# Side-chain recognition between a nanobody and an acylphosphatase

The starting design is a nanobody (VHH) set against a largely helical face of acylphosphatase from Candidatus Roizmanbacteria. All structures and binding outcomes here are computed from modelled complexes, and none is measured.

Target: MLTRAHLYVIGDVIKVGFRAWARIQIHAYNLTGWIRNVYHKPEIFGPHGGVEMVLQGKEQDIQGAIEAIRQGSPFSRIDDIEIKHEDPTETFQEFTVLKSESFNHRG

Starting nanobody: EVQLVESGGGLVQAGGSLRLSCAASGSSVSINMVGWYRQAPGKQRVVVASIDSGGITAYSNSVKGRFTISRDNAKNTVYLQMNSLKPEDTAVYYCWLLDTGMNLYWGQGTQVTVSS

Here is the predicted structure of the unmutated complex.
């Protein structure tokens, strides 16, 4: 059964190493969705931003990926992961990196 | 397109050593980061080591002090030196490469089996 989780990852996670590491975890669990940095939502992430992710796939694979993200993060400090379970209203072909939320184009 | 081929796996007794190699071929890309992950049957995949373009390495706690990642930019090859191997290191080891465009590549893996 296809399920969907929306993750808000809070901490020192605005790094290429974190997103690369997360993508390896997601690939290992055959999940689709996306990941992006979010810089300008301090009410969610605090003053330094955080990472937003959507994962779609089997519920067990999503749970495994979340646990791997929480435990096996040598590139970053994770303070919290907020998880919202949603109905899957779309499908994804792969797991992609989206443009950062509120990112200014080339300065 | 970049293709990654792992080699150097095999059977080794506990306490022994192996050196894995990962050769990159195909299109030239600007490398951001390369590394290794492993997966044993019935277990979570673990990112075991990485090295970035500036030479900064990172290791999972389960392998720190025993494994060393390195690369030879002239040969487009990354290595994982695995010392003091334990049965729990038994897994398929995959190398991975992240380019500066955030494209992620990985190979088909090489089996490492550590017997007691």
């Amino acid at each position: 059964m296809l399920t969907r989780a929306h993750l808000y990852v809070i901490g020192d996670v605005i790094k290429v190493g974190f997103r690369a590491w997360a993508r390896i975890q997601i690939h290992a669990y055959n999940l689709t969705g996306w990941i992006r940095n979010v810089y300008h939502k301090p009410e969610i992430f605090g003053p330094h931003g955080g990472v937003e992710m959507v994962l779609q796939g089997k519920e067990q694979d999503i749970q495994g990926a979340i646990e791997a993200i929480r435990q096996g993060s040598p590139f970053s400090r994770i303070d919290d992961i907020e998880i919202k379970h949603e109905d899957p209203t779309e499908t994804f072909q792969e797991f992609t990196v989206l443009k950062s939320e509120s990112f200014n184009h080339r300065g | 397109e970049v293709q990654l081929v792992e080699s150097g796996g095999g059977l080794v007794q506990a306490g022994g050593s192996l050196r894995l190699s990962c050769a990159a071929s195909g299109s030239s890309v600007s490398i951001n980061m390369v590394g290794w992950y492993r997966q044993a049957p019935g277990k979570q995949r673990v990112v075991v080591a990485s090295i970035d373009s500036g030479g900064i390495t990172a290791y999972s706690n389960s392998v720190k002090g025993r494994f060393t990642i390195s690369r030879d930019n002239a040969k487009n090859t990354v290595y994982l030196q695995m010392n003091s191997l334990k049965p729990e290191d038994t897994a398929v080891y995959y190398c991975w490469l992240l380019d500066t465009g955030m494209n992620l590549y990985w190979g088909q893996g090489t089996q490492v089996t550590v017997s007691s």

Numbering runs sequentially along each chain, without an antibody scheme. The binder's CDR3 lies along a target helix, with L98 against A20, W96 and L104 against I24, and M102 against R19, while the M102 backbone hydrogen-bonds to R23. Binder residues M33 in CDR1 and S50 and A58 in CDR2 gather around the target's loop residue F75. The framework also takes part, with Y37, R45, V47 and W106 spread over target W21, I24, H27 and A28. Each variant is made from the working design, the best so far, and compared with it.

1. Carrying N32→L + L98→I, the binder forms a stronger predicted interaction than the starting design. N32 only grazes target V16, whereas leucine rests against both V16 and A20. I98 keeps target A20 and adds R23. Covering these nonpolar surfaces plausibly helps, but the pose also shifts, so neither swap can take sole credit. Both enter the working design.

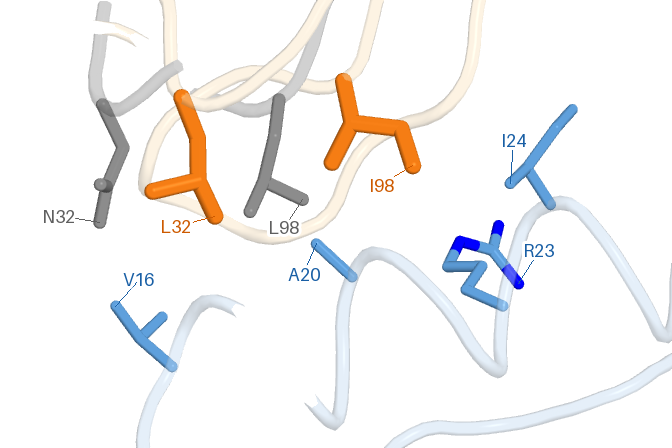
N32→L + L98→I near target V16, A20, R23 and I24, with old side chains gray, new ones orange and target residues blue. Only one of the repeated predictions is pictured each time, with dashes for its possible hydrogen bonds; some don't hold up in repeat predictions, and the text doesn't count them.

2. Modeling suggests that, upon S50→E + T57→S, the binder loses much of its affinity. No reliable complex emerges. S50 sits at the edge of target W21 and F75, and T57 just reaches target P74. A charge beside aromatic rings may be costly, though the swaps are not separated.

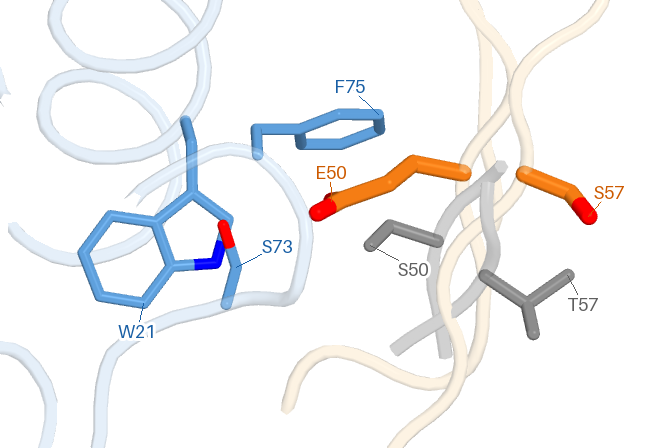
S50→E + T57→S near target W21, S73 and F75.

3. For predicted binding, W96→L + L104→M is strongly detrimental, leaving the binder's placement uncertain. Both original residues contact target I24, and L104 also meets H27. The replacements are still hydrophobic, which suggests that shape matters at one or both positions.

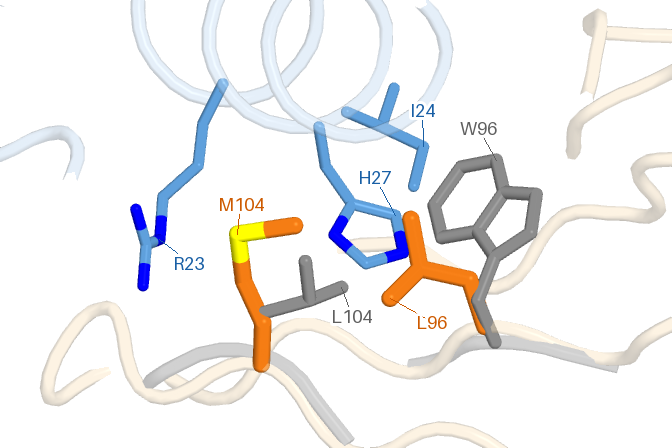
W96→L + L104→M overlaid on the earlier pose, with target R23, I24 and H27.

4. With M102→E, the computed interaction is far weaker than the working design's, and no dependable pose is found. Methionine lies among target V16, R19, A20 and V97. Glutamate might seem a partner for the nearby arginines, but this site appears to need a nonpolar chain.

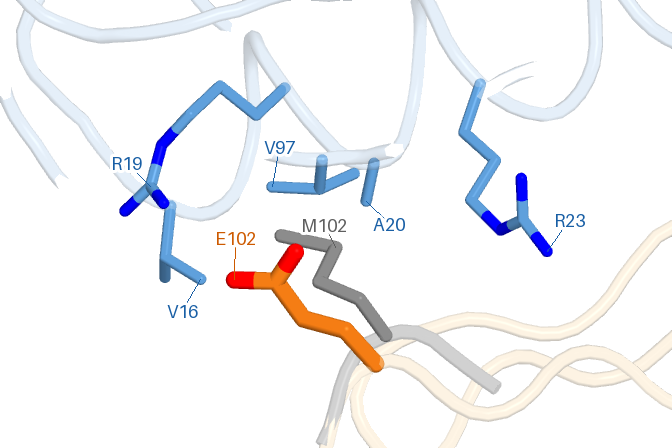
M102→E overlaid on the earlier pose, with target V16, R19, A20, R23 and V97.

5. Upon M33→Y + D52→T, modelled affinity falls sharply, and the binder finds no convincing position. M33 fits among target G17, A20, W21 and F75, and D52 also touches F75. A rigid ring may suit that space less well than flexible methionine, but the threonine could contribute too.

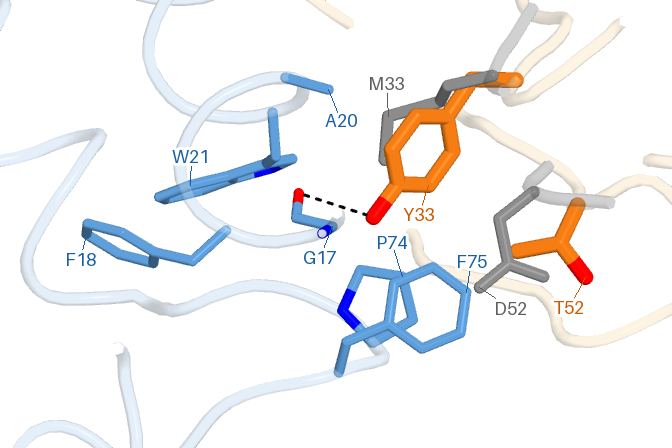
M33→Y + D52→T near target G17, A20, W21 and F75.

6. S50→Y is predicted to be detrimental to binding. Where serine makes only glancing contact, tyrosine hydrogen-bonds to target W21 and lies against W21, P74 and F75. However, binder I56 loses target F75, and binder I98 gives up target R23 as binder L104 gains it. The local gain seems to come at the neighbors' expense.

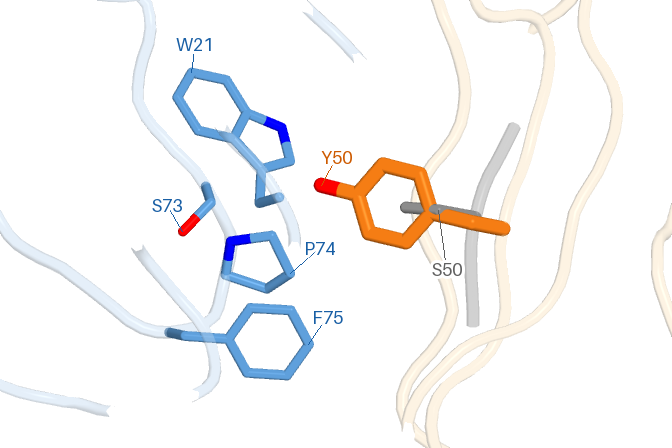
S50→Y among target W21, S73, P74 and F75.

7. Carrying M33→I, the binder forms a much weaker predicted interaction, with no trustworthy pose. Isoleucine is similar to methionine in size and is also nonpolar, but it branches close to the backbone. It may be unable to follow methionine's path between target G17, A20, W21 and F75.

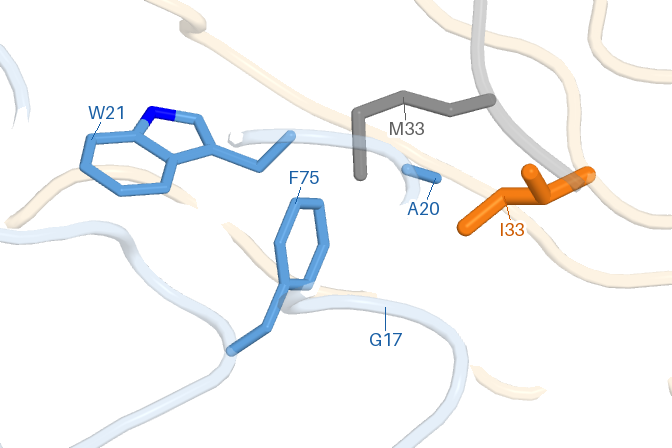
M33→I near target G17, A20, W21 and F75.

8. Modeling suggests a large loss of affinity upon W96→I + I98→V. I96 keeps target I24 and adds H27, while V98 keeps target A20 and trades R23 for I24. Elsewhere, binder R45 loses its hydrogen bond to target N30, and binder D52 and M102 lose target F75 and V16 respectively. Shrinking these two central side chains may unsettle the surrounding contacts.

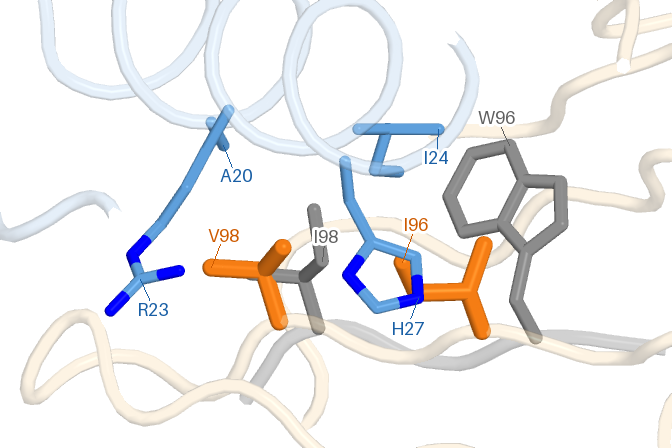
W96→I + I98→V beside target A20, R23, I24 and H27.

9. For computed binding, I98→E is highly detrimental, and the complex no longer takes a well-defined form. Isoleucine covers target A20 and part of R23. Any attraction between glutamate and that arginine probably fails to repay the cost of burying a charge against the helix.

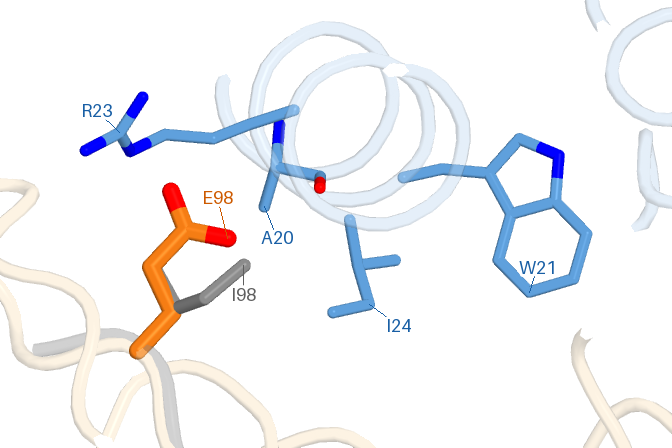
I98→E overlaid on the earlier pose, with target A20, W21, R23 and I24.

10. With W96→I + I98→F, the predicted interaction is far weaker than the working design's, and the docking is unreliable. The pair removes the ring over target I24 and places one by target A20 and R23. Aromatic bulk apparently cannot simply move between these positions, although W96→I, shared with variant 8, could be responsible by itself.

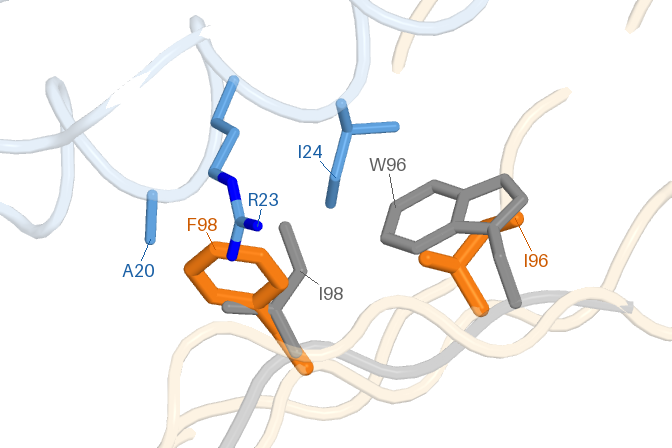
W96→I + I98→F near target A20, R23 and I24.

11. Upon A58→F, the binder gains modelled affinity. Alanine touches target P74 and F75, while phenylalanine keeps P74 and reaches W21 in place of F75. Aromatic rings pair well with proline and tryptophan, which likely outweighs binder V47's lost contact with target Q25. F58 joins the working design.

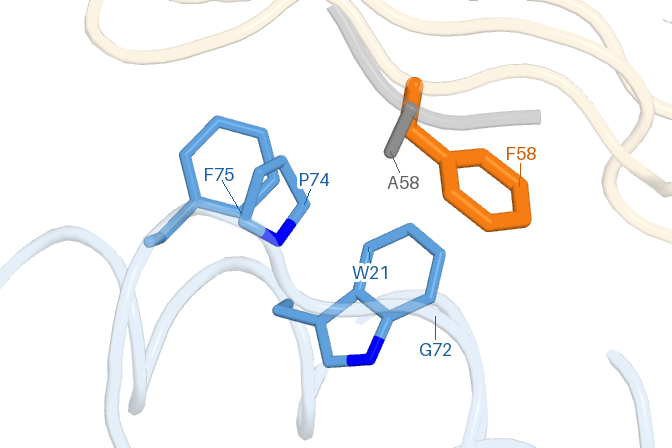
A58→F among target W21, G72, P74 and F75.

12. L104→E is predicted to be severely detrimental, and no credible arrangement of the two proteins results. Leucine lies across target I24 and H27. A carboxylate would be a poor cover for the isoleucine and would have to shed water to sit there.

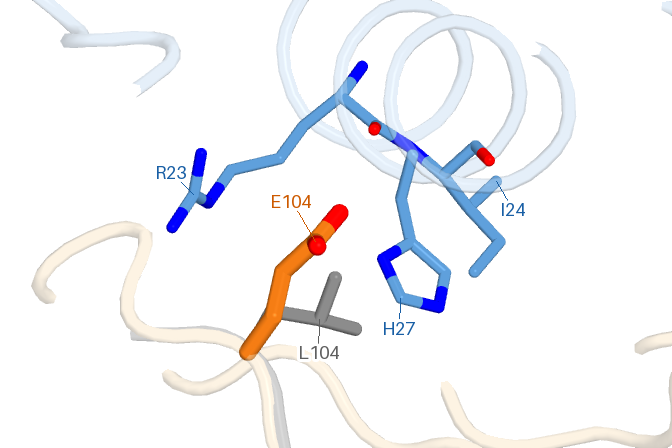
L104→E overlaid on the earlier pose, with target R23, I24 and H27.

13. Carrying F58→Y + L104→N, the binder forms a far weaker computed interaction and has no clear pose. One swap adds a hydroxyl to the ring by target W21 and P74, and the other puts an amide by target I24 and H27. Variant 12 casts suspicion on polarity at 104, but the tyrosine is not tested alone.

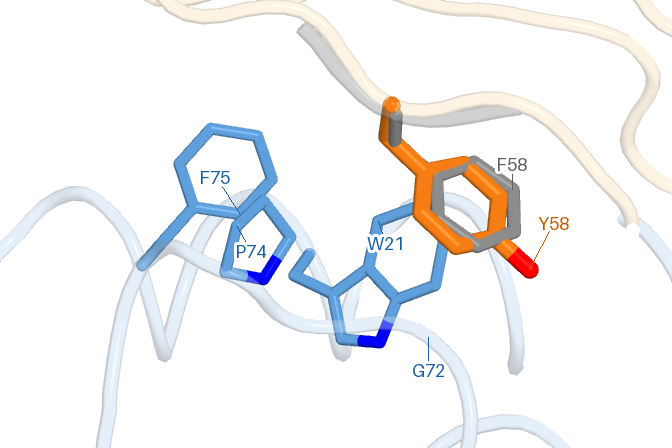
F58→Y overlaid on the earlier pose, with target W21, G72, P74 and F75.

14. Modeling suggests that, upon D52→L, the binder gains affinity. Both side chains contact target F75, so the partner stays the same while a carboxylate gives way to a hydrocarbon of similar shape, presumably a better match for a phenyl ring. Binder Y37 also regains contact with target I24. L52 is carried forward.

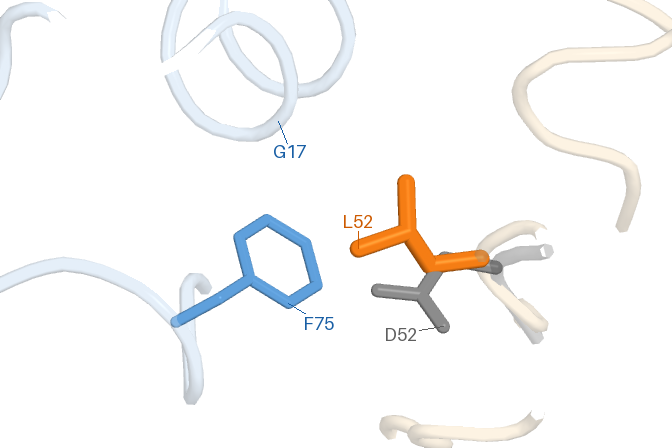
D52→L beside target G17 and F75.

15. For predicted binding, I98→M is strongly detrimental. Methionine meets the same target residues, A20 and R23, but the framework contacts change. Binder Y37 loses target I24 and H27, including its hydrogen bond to H27, and a new bond from binder Q44 to target D61 evidently does not compensate. Isoleucine's compact shape may help keep the framework seated.

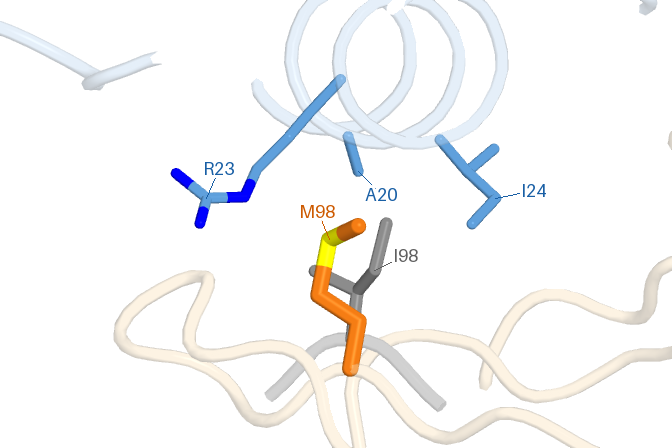
I98→M beside target A20, R23 and I24.

16. With M33→Y, now made alone, the modelled interaction is weaker than the working design's. Tyrosine keeps methionine's contacts with target A20 and F75 and adds W21. Meanwhile binder L32 loses target A20 and binder I56 loses target P74, suggesting that the ring finds room by displacing other residues.

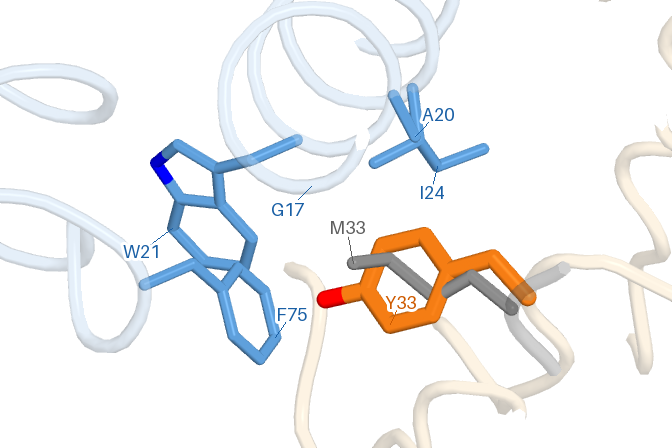
M33→Y among target G17, A20, W21, I24 and F75.

17. Upon L32→N + I98→L, predicted affinity drops steeply, and the pose becomes uncertain. These swaps undo variant 1, replacing the side chains that cover target V16, A20 and R23. The pair still seems to matter with F58 and L52 present, though the share of each remains unknown.

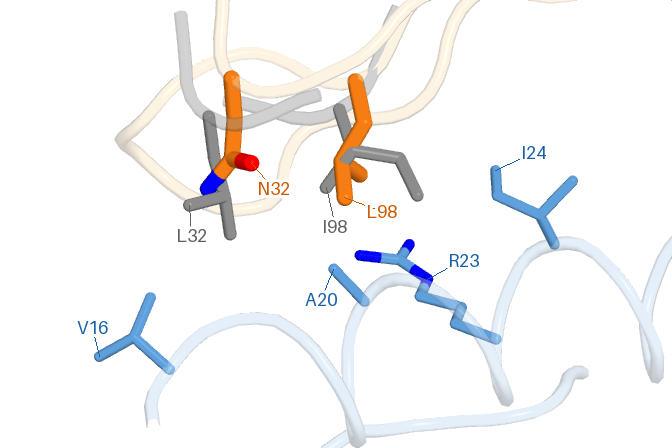
L32→N + I98→L near target V16, A20, R23 and I24.

18. L52→N is computed to be very detrimental to binding. Asparagine still touches target F75, but binder M33 loses target A20, while binder L104 gains target R23. Since leucine outperforms both aspartate and its neutral amide, the advantage probably lies in a nonpolar surface, beyond the mere removal of charge.

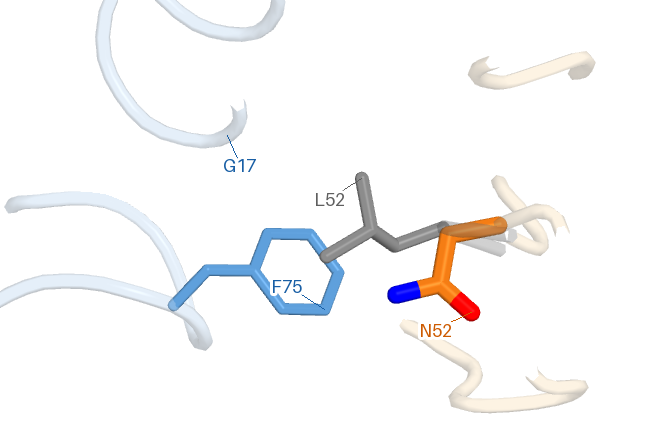
L52→N beside target G17 and F75.

19. Carrying S50→T, the binder forms a far weaker predicted interaction. Either residue only brushes target W21, yet binder Y37 loses target I24, binder V47 loses target W21, and binder Q44 loses its hydrogen bond to the backbone of target A28. The local contacts do not explain how one methyl group has so wide an effect.

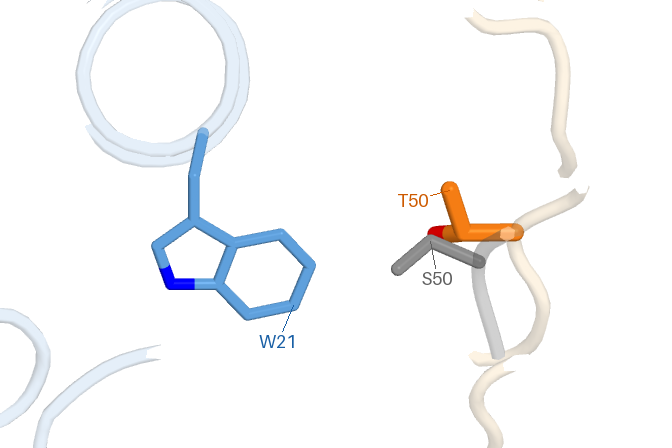
S50→T beside target W21.

The best design overall is variant 14, which carries N32→L + D52→L + A58→F + L98→I. It is predicted to bind far better than the starting design, and its interface is modelled with confidence.

Final nanobody: EVQLVESGGGLVQAGGSLRLSCAASGSSVSILMVGWYRQAPGKQRVVVASILSGGITFYSNSVKGRFTISRDNAKNTVYLQMNSLKPEDTAVYYCWLIDTGMNLYWGQGTQVTVSS

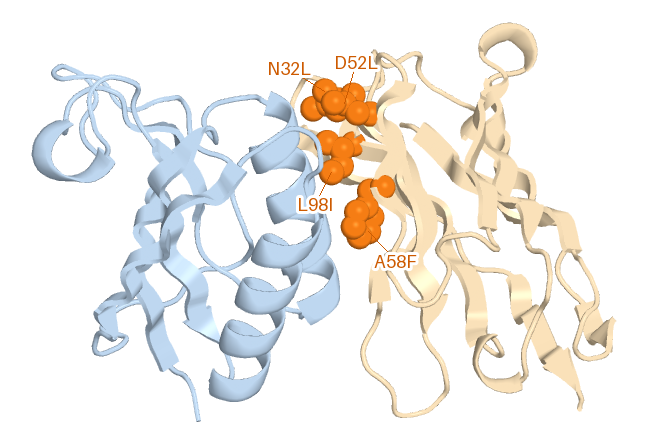
The whole final complex, with the target pale blue, the binder pale orange and the side chains that differ from the start as orange spheres.

On this target, the predictions favor closely fitted nonpolar side chains over two adjoining surfaces. Along the target helix bearing V16, A20, R23 and I24, they favor binder L32 and I98 as a pair, methionine at 102 and leucine at 104. Tryptophan at 96 is worth keeping, although it is only ever replaced alongside another swap. Around target W21, P74 and F75, they favor flexible methionine at binder position 33, leucine at 52 and phenylalanine at 58, with serine left at 50. At the rim, binder Y37, Q44 and R45 supply hydrogen bonds to target H27, A28 and N30, and several weaker variants disturb these.

The predictions disfavor glutamate at binder positions 98, 102 and 104, despite the target's nearby arginines, and aspartate or asparagine at 52. They also disfavor tyrosine at 33 or 50, where new contacts displace existing ones. Even modest changes of shape, such as isoleucine at 33, threonine at 50 or methionine at 98, are expected to cost much of the binding.